The target is a bacterial tRNA (guanine-N1)-methyltransferase, an enzyme that methylates transfer RNA. The site on it is a largely helical surface bordered by loops and strands.

Target sequence: MVPAPATAADAAEVMVLQRCCWVAEAITNQTTDIPPLHESLEVVRSWMPHAWVLRDQGRLIGAVRGFVDGDTWQIGRLMVAPDRQGEGLGGLLLRHIEAQAPADVAWLVLFTGASSERNLGHYRRAGYVDFDAAPGLVFLRKPR

Starting minibinder, three helices in 65 residues: MTLFELMRDAMREMVDNGVSEEEARRIIRRYLERFEEAAEGNPDDPVYQRLREFIEDTSDLLEDL

A model of the two together, with the target as the first chain:
Amino acid sequence: MVPAPATAADAAEVMVLQRCCWVAEAITNQTTDIPPLHESLEVVRSWMPHAWVLRDQGRLIGAVRGFVDGDTWQIGRLMVAPDRQGEGLGGLLLRHIEAQAPADVAWLVLFTGASSERNLGHYRRAGYVDFDAAPGLVFLRKPR
Amino acid sequence: MTLFELMRDAMREMVDNGVSEEEARRIIRRYLERFEEAAEGNPDDPVYQRLREFIEDTSDLLEDL
């Protein structure tokens, strides 16, 4: 199965999936102060042009987005439906969004919660290295 | 803010933006089923034990609407 470009019609399902996916993050990091849990439908709709969705027989099972900021490709909202985790779909989505990076960016960039050991391990194994931090967050990057 | 409140707010967002109440409930219910599957597969994991509480609270929301 192959990720497809998202459209505005995907936004409602993506919003619900996003809240479901970041619930586990909230439990792990002991905080609900996590922007994906609170994004409005209007905001989610606004970034659909930068997103790709993964469906299995019509069911939305994953998403990811990327956008250019300076010489970086900012990867975010990488998510897999809770019942489909552990099948390598996160890696599939990550590889897909990396391939979408414009030729003129120098860096692929993402971030995750500082206590999210599974996510940190996943990104480090994918070649990302820590390069910055903020309260509760680790920022990671990889050369394009 | 509770995980139940997050889904109640998602329902409101959808309805306020023109999604029918029936469709909004269908979308939320679809993802509740996925949480239930994940929780059933990981009964001893503390993360999934807390997710079971979330699933129960959100299911009550859908019954009240």

Nothing here is measured at the bench: structures and outcomes alike are computed. Every replacement is made in the binder, on the running best, and target residues are marked as such.

## Positions 6, 23 and 27

What do p.Leu6Ile, p.Glu23Tyr and p.Ile27Glu do together? They bring a predicted gain and are carried forward. In helix 1, Ile6 keeps leucine's contacts with target Arg19 and Leu37 and adds target Thr32 and His38. In helix 2, the previously idle position 23 hydrogen-bonds to target Glu13, while position 27 leaves target Glu13 and Val16 for a salt bridge with target Arg59. No single replacement can take the credit.

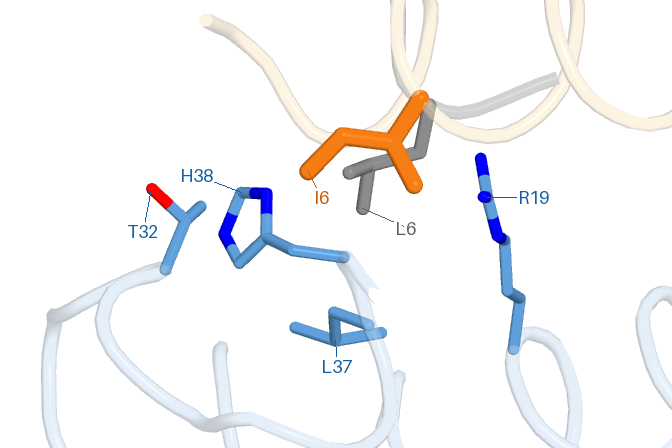
Here p.Leu6Ile, old side chain gray and new orange, appears with target Arg19, Thr32, Leu37 and His38 in blue. The close-ups each come from a single predicted structure, whose polar contacts are dashed; only those that persist from model to model count as bonds in the text.

## Position 50

Does p.Arg50Lys in helix 3 matter? It is predicted to be tolerated, and the running best stands. Arginine only grazes target Ile27 and Gln30, and lysine, also positive, grazes just the former, so little seems at stake.

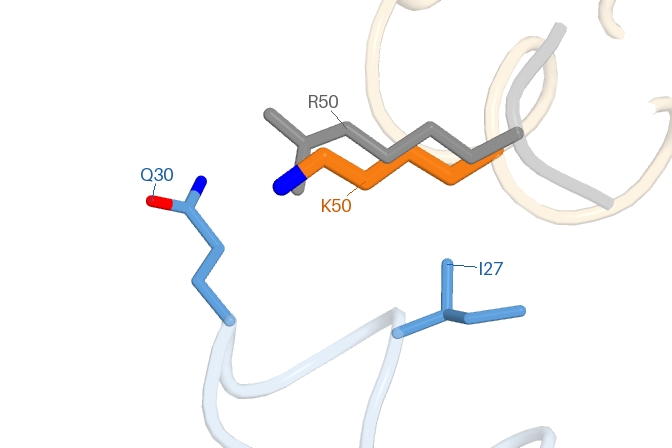
The replacement p.Arg50Lys is shown with target Ile27 and Gln30.

## Position 27

How does p.Glu27Ala fare? It is expected to enhance affinity greatly and joins the running best. Alanine gives up the salt bridge but still rests against target Arg59. Binder Tyr23 now meets that arginine too, and binder Arg30 pairs with target Asp83, suggesting that a small side chain lets its neighbours settle.

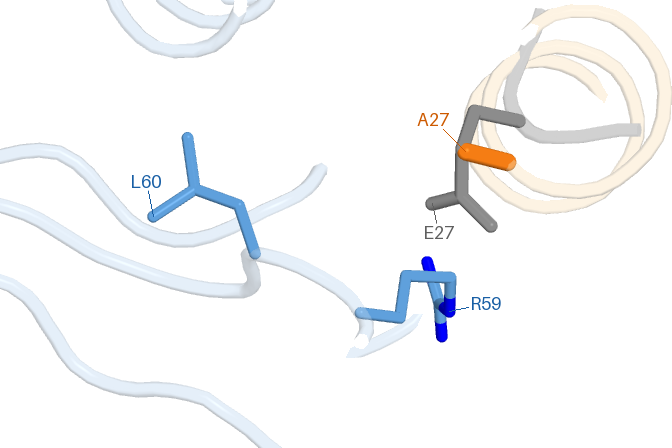
Target Arg59 and Leu60 accompany p.Glu27Ala.

## Position 7

What follows from p.Met7Gln? The predicted loss is large. Methionine lies against target Arg19 and Cys20, whereas the glutamine candidate cannot be placed reliably. The two are similar in length, so glutamine's polarity is the likely problem.

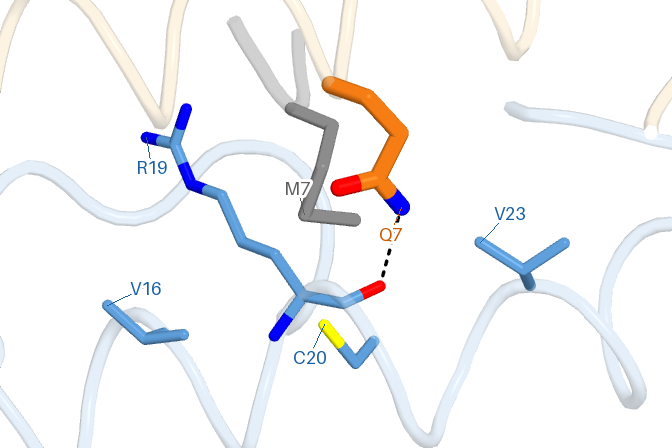
This view shows p.Met7Gln with target Val16, Arg19, Cys20 and Val23.

## Position 21

What about p.Glu21Ala in helix 2? It is predicted to be advantageous and is kept. Neither side chain touches the target steadily, so direct contacts do not explain the result. Alanine's preference for helices might contribute.

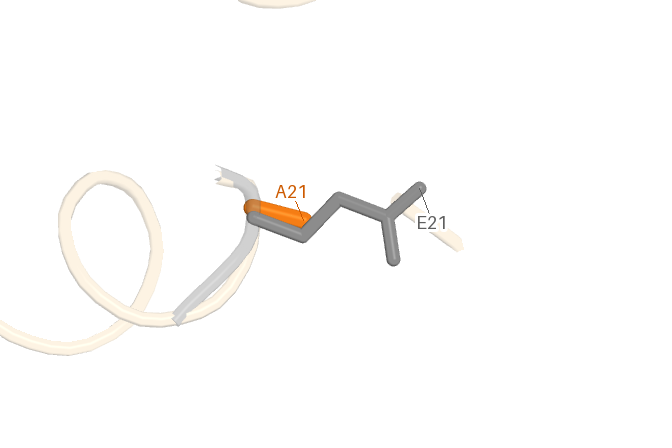
No target residue is near enough to be drawn with p.Glu21Ala.

## Positions 7, 14 and 35

How does the binder take p.Met7Phe, p.Met14Arg and p.Phe35Val? They are predicted to be severely damaging, leaving its placement uncertain. Besides altering Met7, they disturb Met14, which covers target Ala12, Glu13 and Val16, and Phe35, which meets target Val23 and Pro82. Added bulk, added charge or lost bulk could each spoil this mostly nonpolar fit.

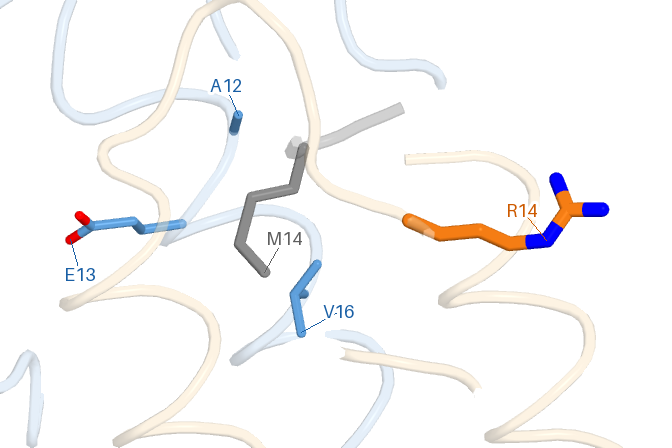
Laid onto the earlier design's pose, p.Met14Arg appears with target Ala12, Glu13 and Val16.

## Positions 14, 31 and 34

Where do p.Met14Leu, p.Tyr31Phe and p.Arg34Phe lead? They are expected to reduce affinity sharply. Tyr31 touches target Leu17, Cys20, Ala81 and Pro82 and hydrogen-bonds to the backbone of target Leu60. Phenylalanine, lacking the hydroxyl, loses that bond and the target's Ala81 and Pro82. Position 14 also shifts toward target Met15 and Leu41, and position 34 from target Pro82 to Asp83, so the cause is not isolated.

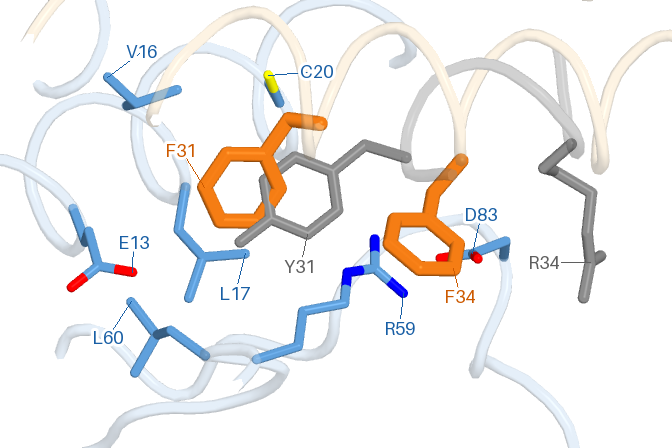
Both p.Tyr31Phe and p.Arg34Phe appear among target residues including Leu17, Cys20, Leu60 and Asp83.

## Position 24

What does p.Ala24Phe do? It brings a large predicted loss. Alanine has no steady partner, while the ring reaches target Val16. However, binder Leu3, Met7 and Met14 lose target Leu37, Cys20 and Glu13 respectively, perhaps because the ring displaces helix 1.

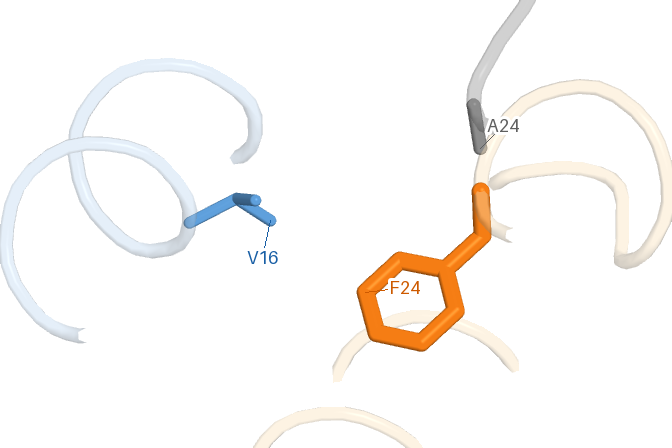
Target Val16 is drawn beside p.Ala24Phe.

## Position 27 again

How does p.Ala27Glu compare with the running best? It is predicted to be strongly damaging. The salt bridge with target Arg59 returns, but binder Leu3 leaves target Val23 and Leu37. Alanine thus beats glutamate in both directions, suggesting that the charge pair does not repay a poorer fit.

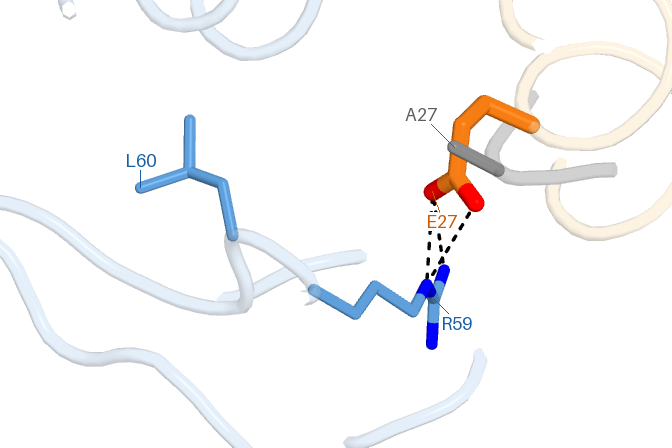
This view shows p.Ala27Glu with target Arg59 and Leu60.

## Position 31

What comes of p.Tyr31Asn? A large predicted loss follows, with no dependable pose. Asparagine can form hydrogen bonds, but is probably too short and polar to cover target Leu17 and Cys20 while reaching target Leu60, as tyrosine does.

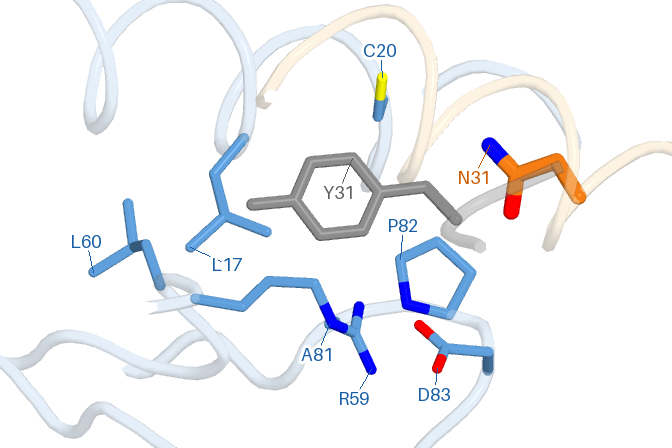
Laid onto the earlier design's pose, p.Tyr31Asn appears with target Leu17, Cys20, Leu60 and Pro82.

## Positions 6, 11 and 51

And p.Ile6Phe with p.Met11Ala and p.Leu51Asp? This candidate is expected to reduce affinity greatly, and its placement is unreliable. A ring may crowd Ile6's niche by target Leu37 and His38, while aspartate puts charge where leucine meets nonpolar target Ile27. Met11 only brushes target Val16, but the effects cannot be separated.

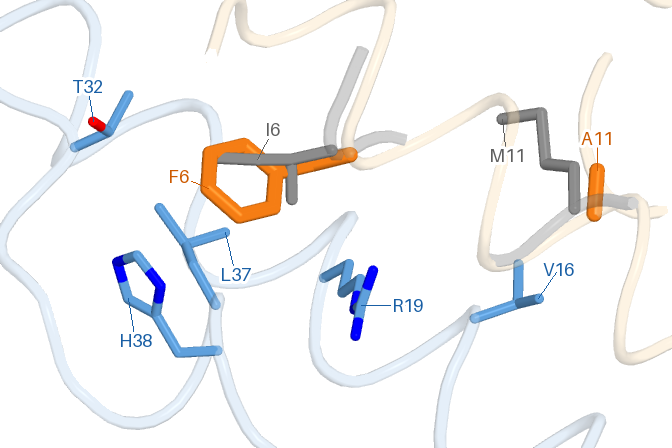
Target Val16, Arg19, Thr32, Leu37 and His38 accompany p.Ile6Phe and p.Met11Ala.

## Positions 34, 47 and 50

What happens with p.Arg34Asn, p.Val47Pro and p.Arg50Ser? They are predicted to be damaging. Position 34 retains target Pro82 and position 47 remains marginal, but serine loses the hydrogen bond Arg50 now makes to target Gln30. Proline might also disturb helix 3.

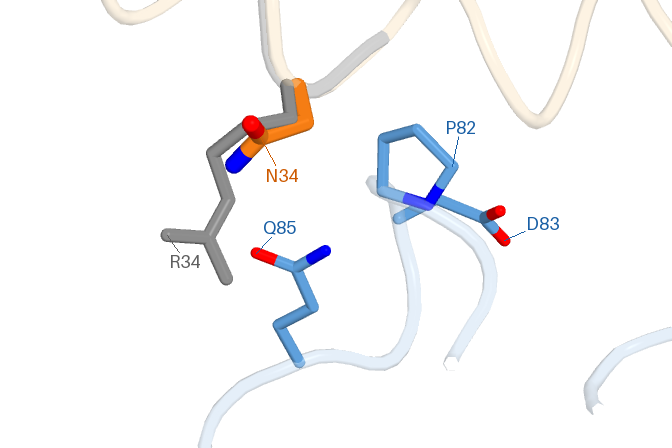
Here p.Arg34Asn appears with target Pro82, Asp83 and Gln85.

## Positions 6, 14 and 35

How do p.Ile6Val, p.Met14Ile and p.Phe35Val fare? The predicted loss is large, and no trustworthy pose emerges. All remain hydrophobic, but the shorter side chains may fail to reach partners such as target Leu37, Val16 and Pro82 respectively.

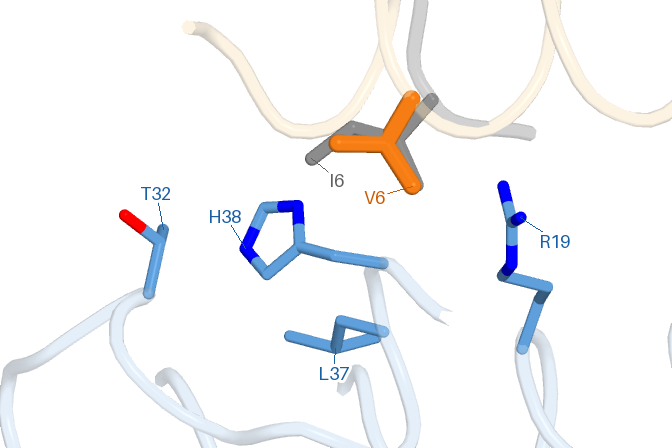
Target Arg19, Thr32, Leu37 and His38 are drawn around p.Ile6Val.

## Position 31 again

What is the effect of p.Tyr31Leu? It is expected to reduce affinity steeply. Leucine keeps target Cys20 and Pro82 but loses target Leu17, Ala81 and the bond to Leu60. Hydrophobicity alone appears insufficient here.

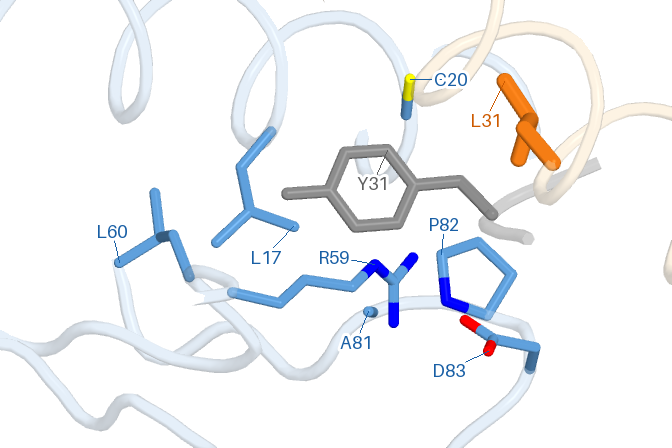
This view shows p.Tyr31Leu with target Leu17, Cys20, Leu60, Ala81 and Pro82.

## Positions 13, 19 and 33

What about p.Glu13Asp, p.Val19Ile and p.Glu33Ile? Together they give a predicted loss. Binder Glu13 rests on target Leu41, which the shorter aspartate scarcely reaches, a possible cause. Loop position 19 still touches target Glu13, and removing Glu33's like charge near target Asp83 does not rescue the candidate.

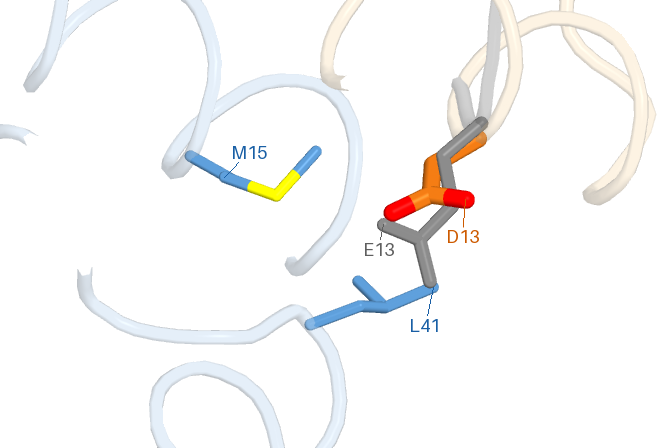
Target Met15 and Leu41 accompany p.Glu13Asp.

## Positions 17, 28 and 47

Where do p.Asn17Glu, p.Ile28Met and p.Val47Glu take the binder? They are predicted to be advantageous and are carried forward. Glu17 turns a hydrogen bond with target Arg45 into a salt bridge, keeping target Leu41 and adding target Ala12. Position 28 moves from target Val16 to Cys20, and the once marginal position 47 hydrogen-bonds to target Thr28. Longer reach may help at each, though none is tested alone.

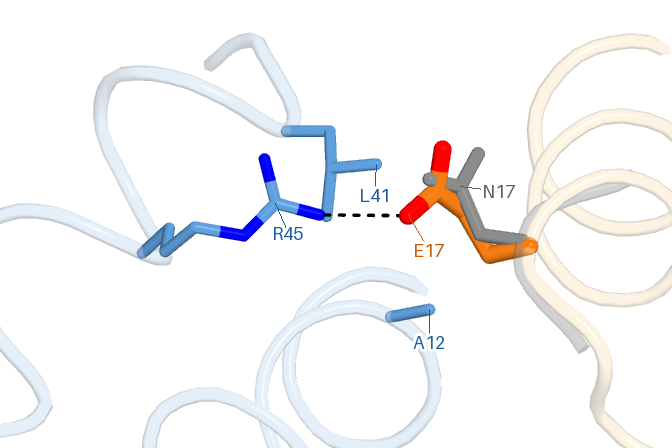
Here p.Asn17Glu appears with target Ala12, Leu41 and Arg45.

## What the predictions favor

The overall best carries p.Leu6Ile, p.Asn17Glu, p.Glu21Ala, p.Glu23Tyr, p.Ile27Ala, p.Ile28Met and p.Val47Glu, a large predicted gain over the start with a confidently modelled interface.

Its sequence: MTLFEIMRDAMREMVDEGVSAEYARRAMRRYLERFEEAAEGNPDDPEYQRLREFIEDTSDLLEDL

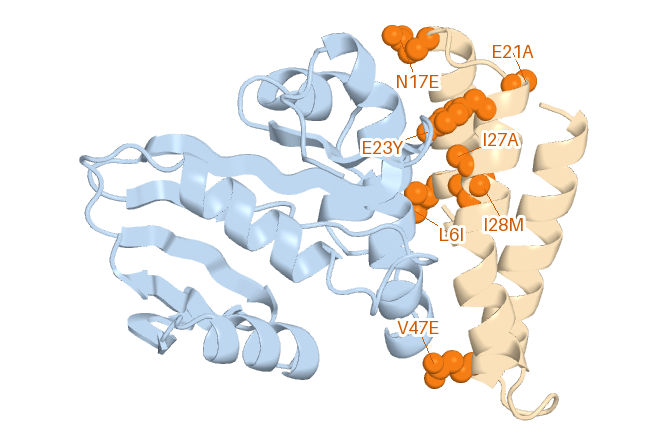
The whole complex shows the target in pale blue, the binder in pale orange and side chains that differ from the start as orange spheres.

The predictions favor well-fitted hydrophobic side chains along the target helix bearing Val16, Cys20, Val23 and Ile27. Single replacements make the clearest case for the binder's nonpolar Met7, small Ala27 and Tyr31, whose ring and hydroxyl both appear useful. Combined replacements give less direct support to binder Ile6, Met14, Phe35 and Leu51, and to polar partners at the rim: binder Glu17 for target Arg45, Tyr23 for target Glu13 and Glu47 for target Thr28.

They disfavor shortening the central side chains or making them polar, placing a bulky ring at position 24, and using glutamate at position 27, even though it forms a salt bridge.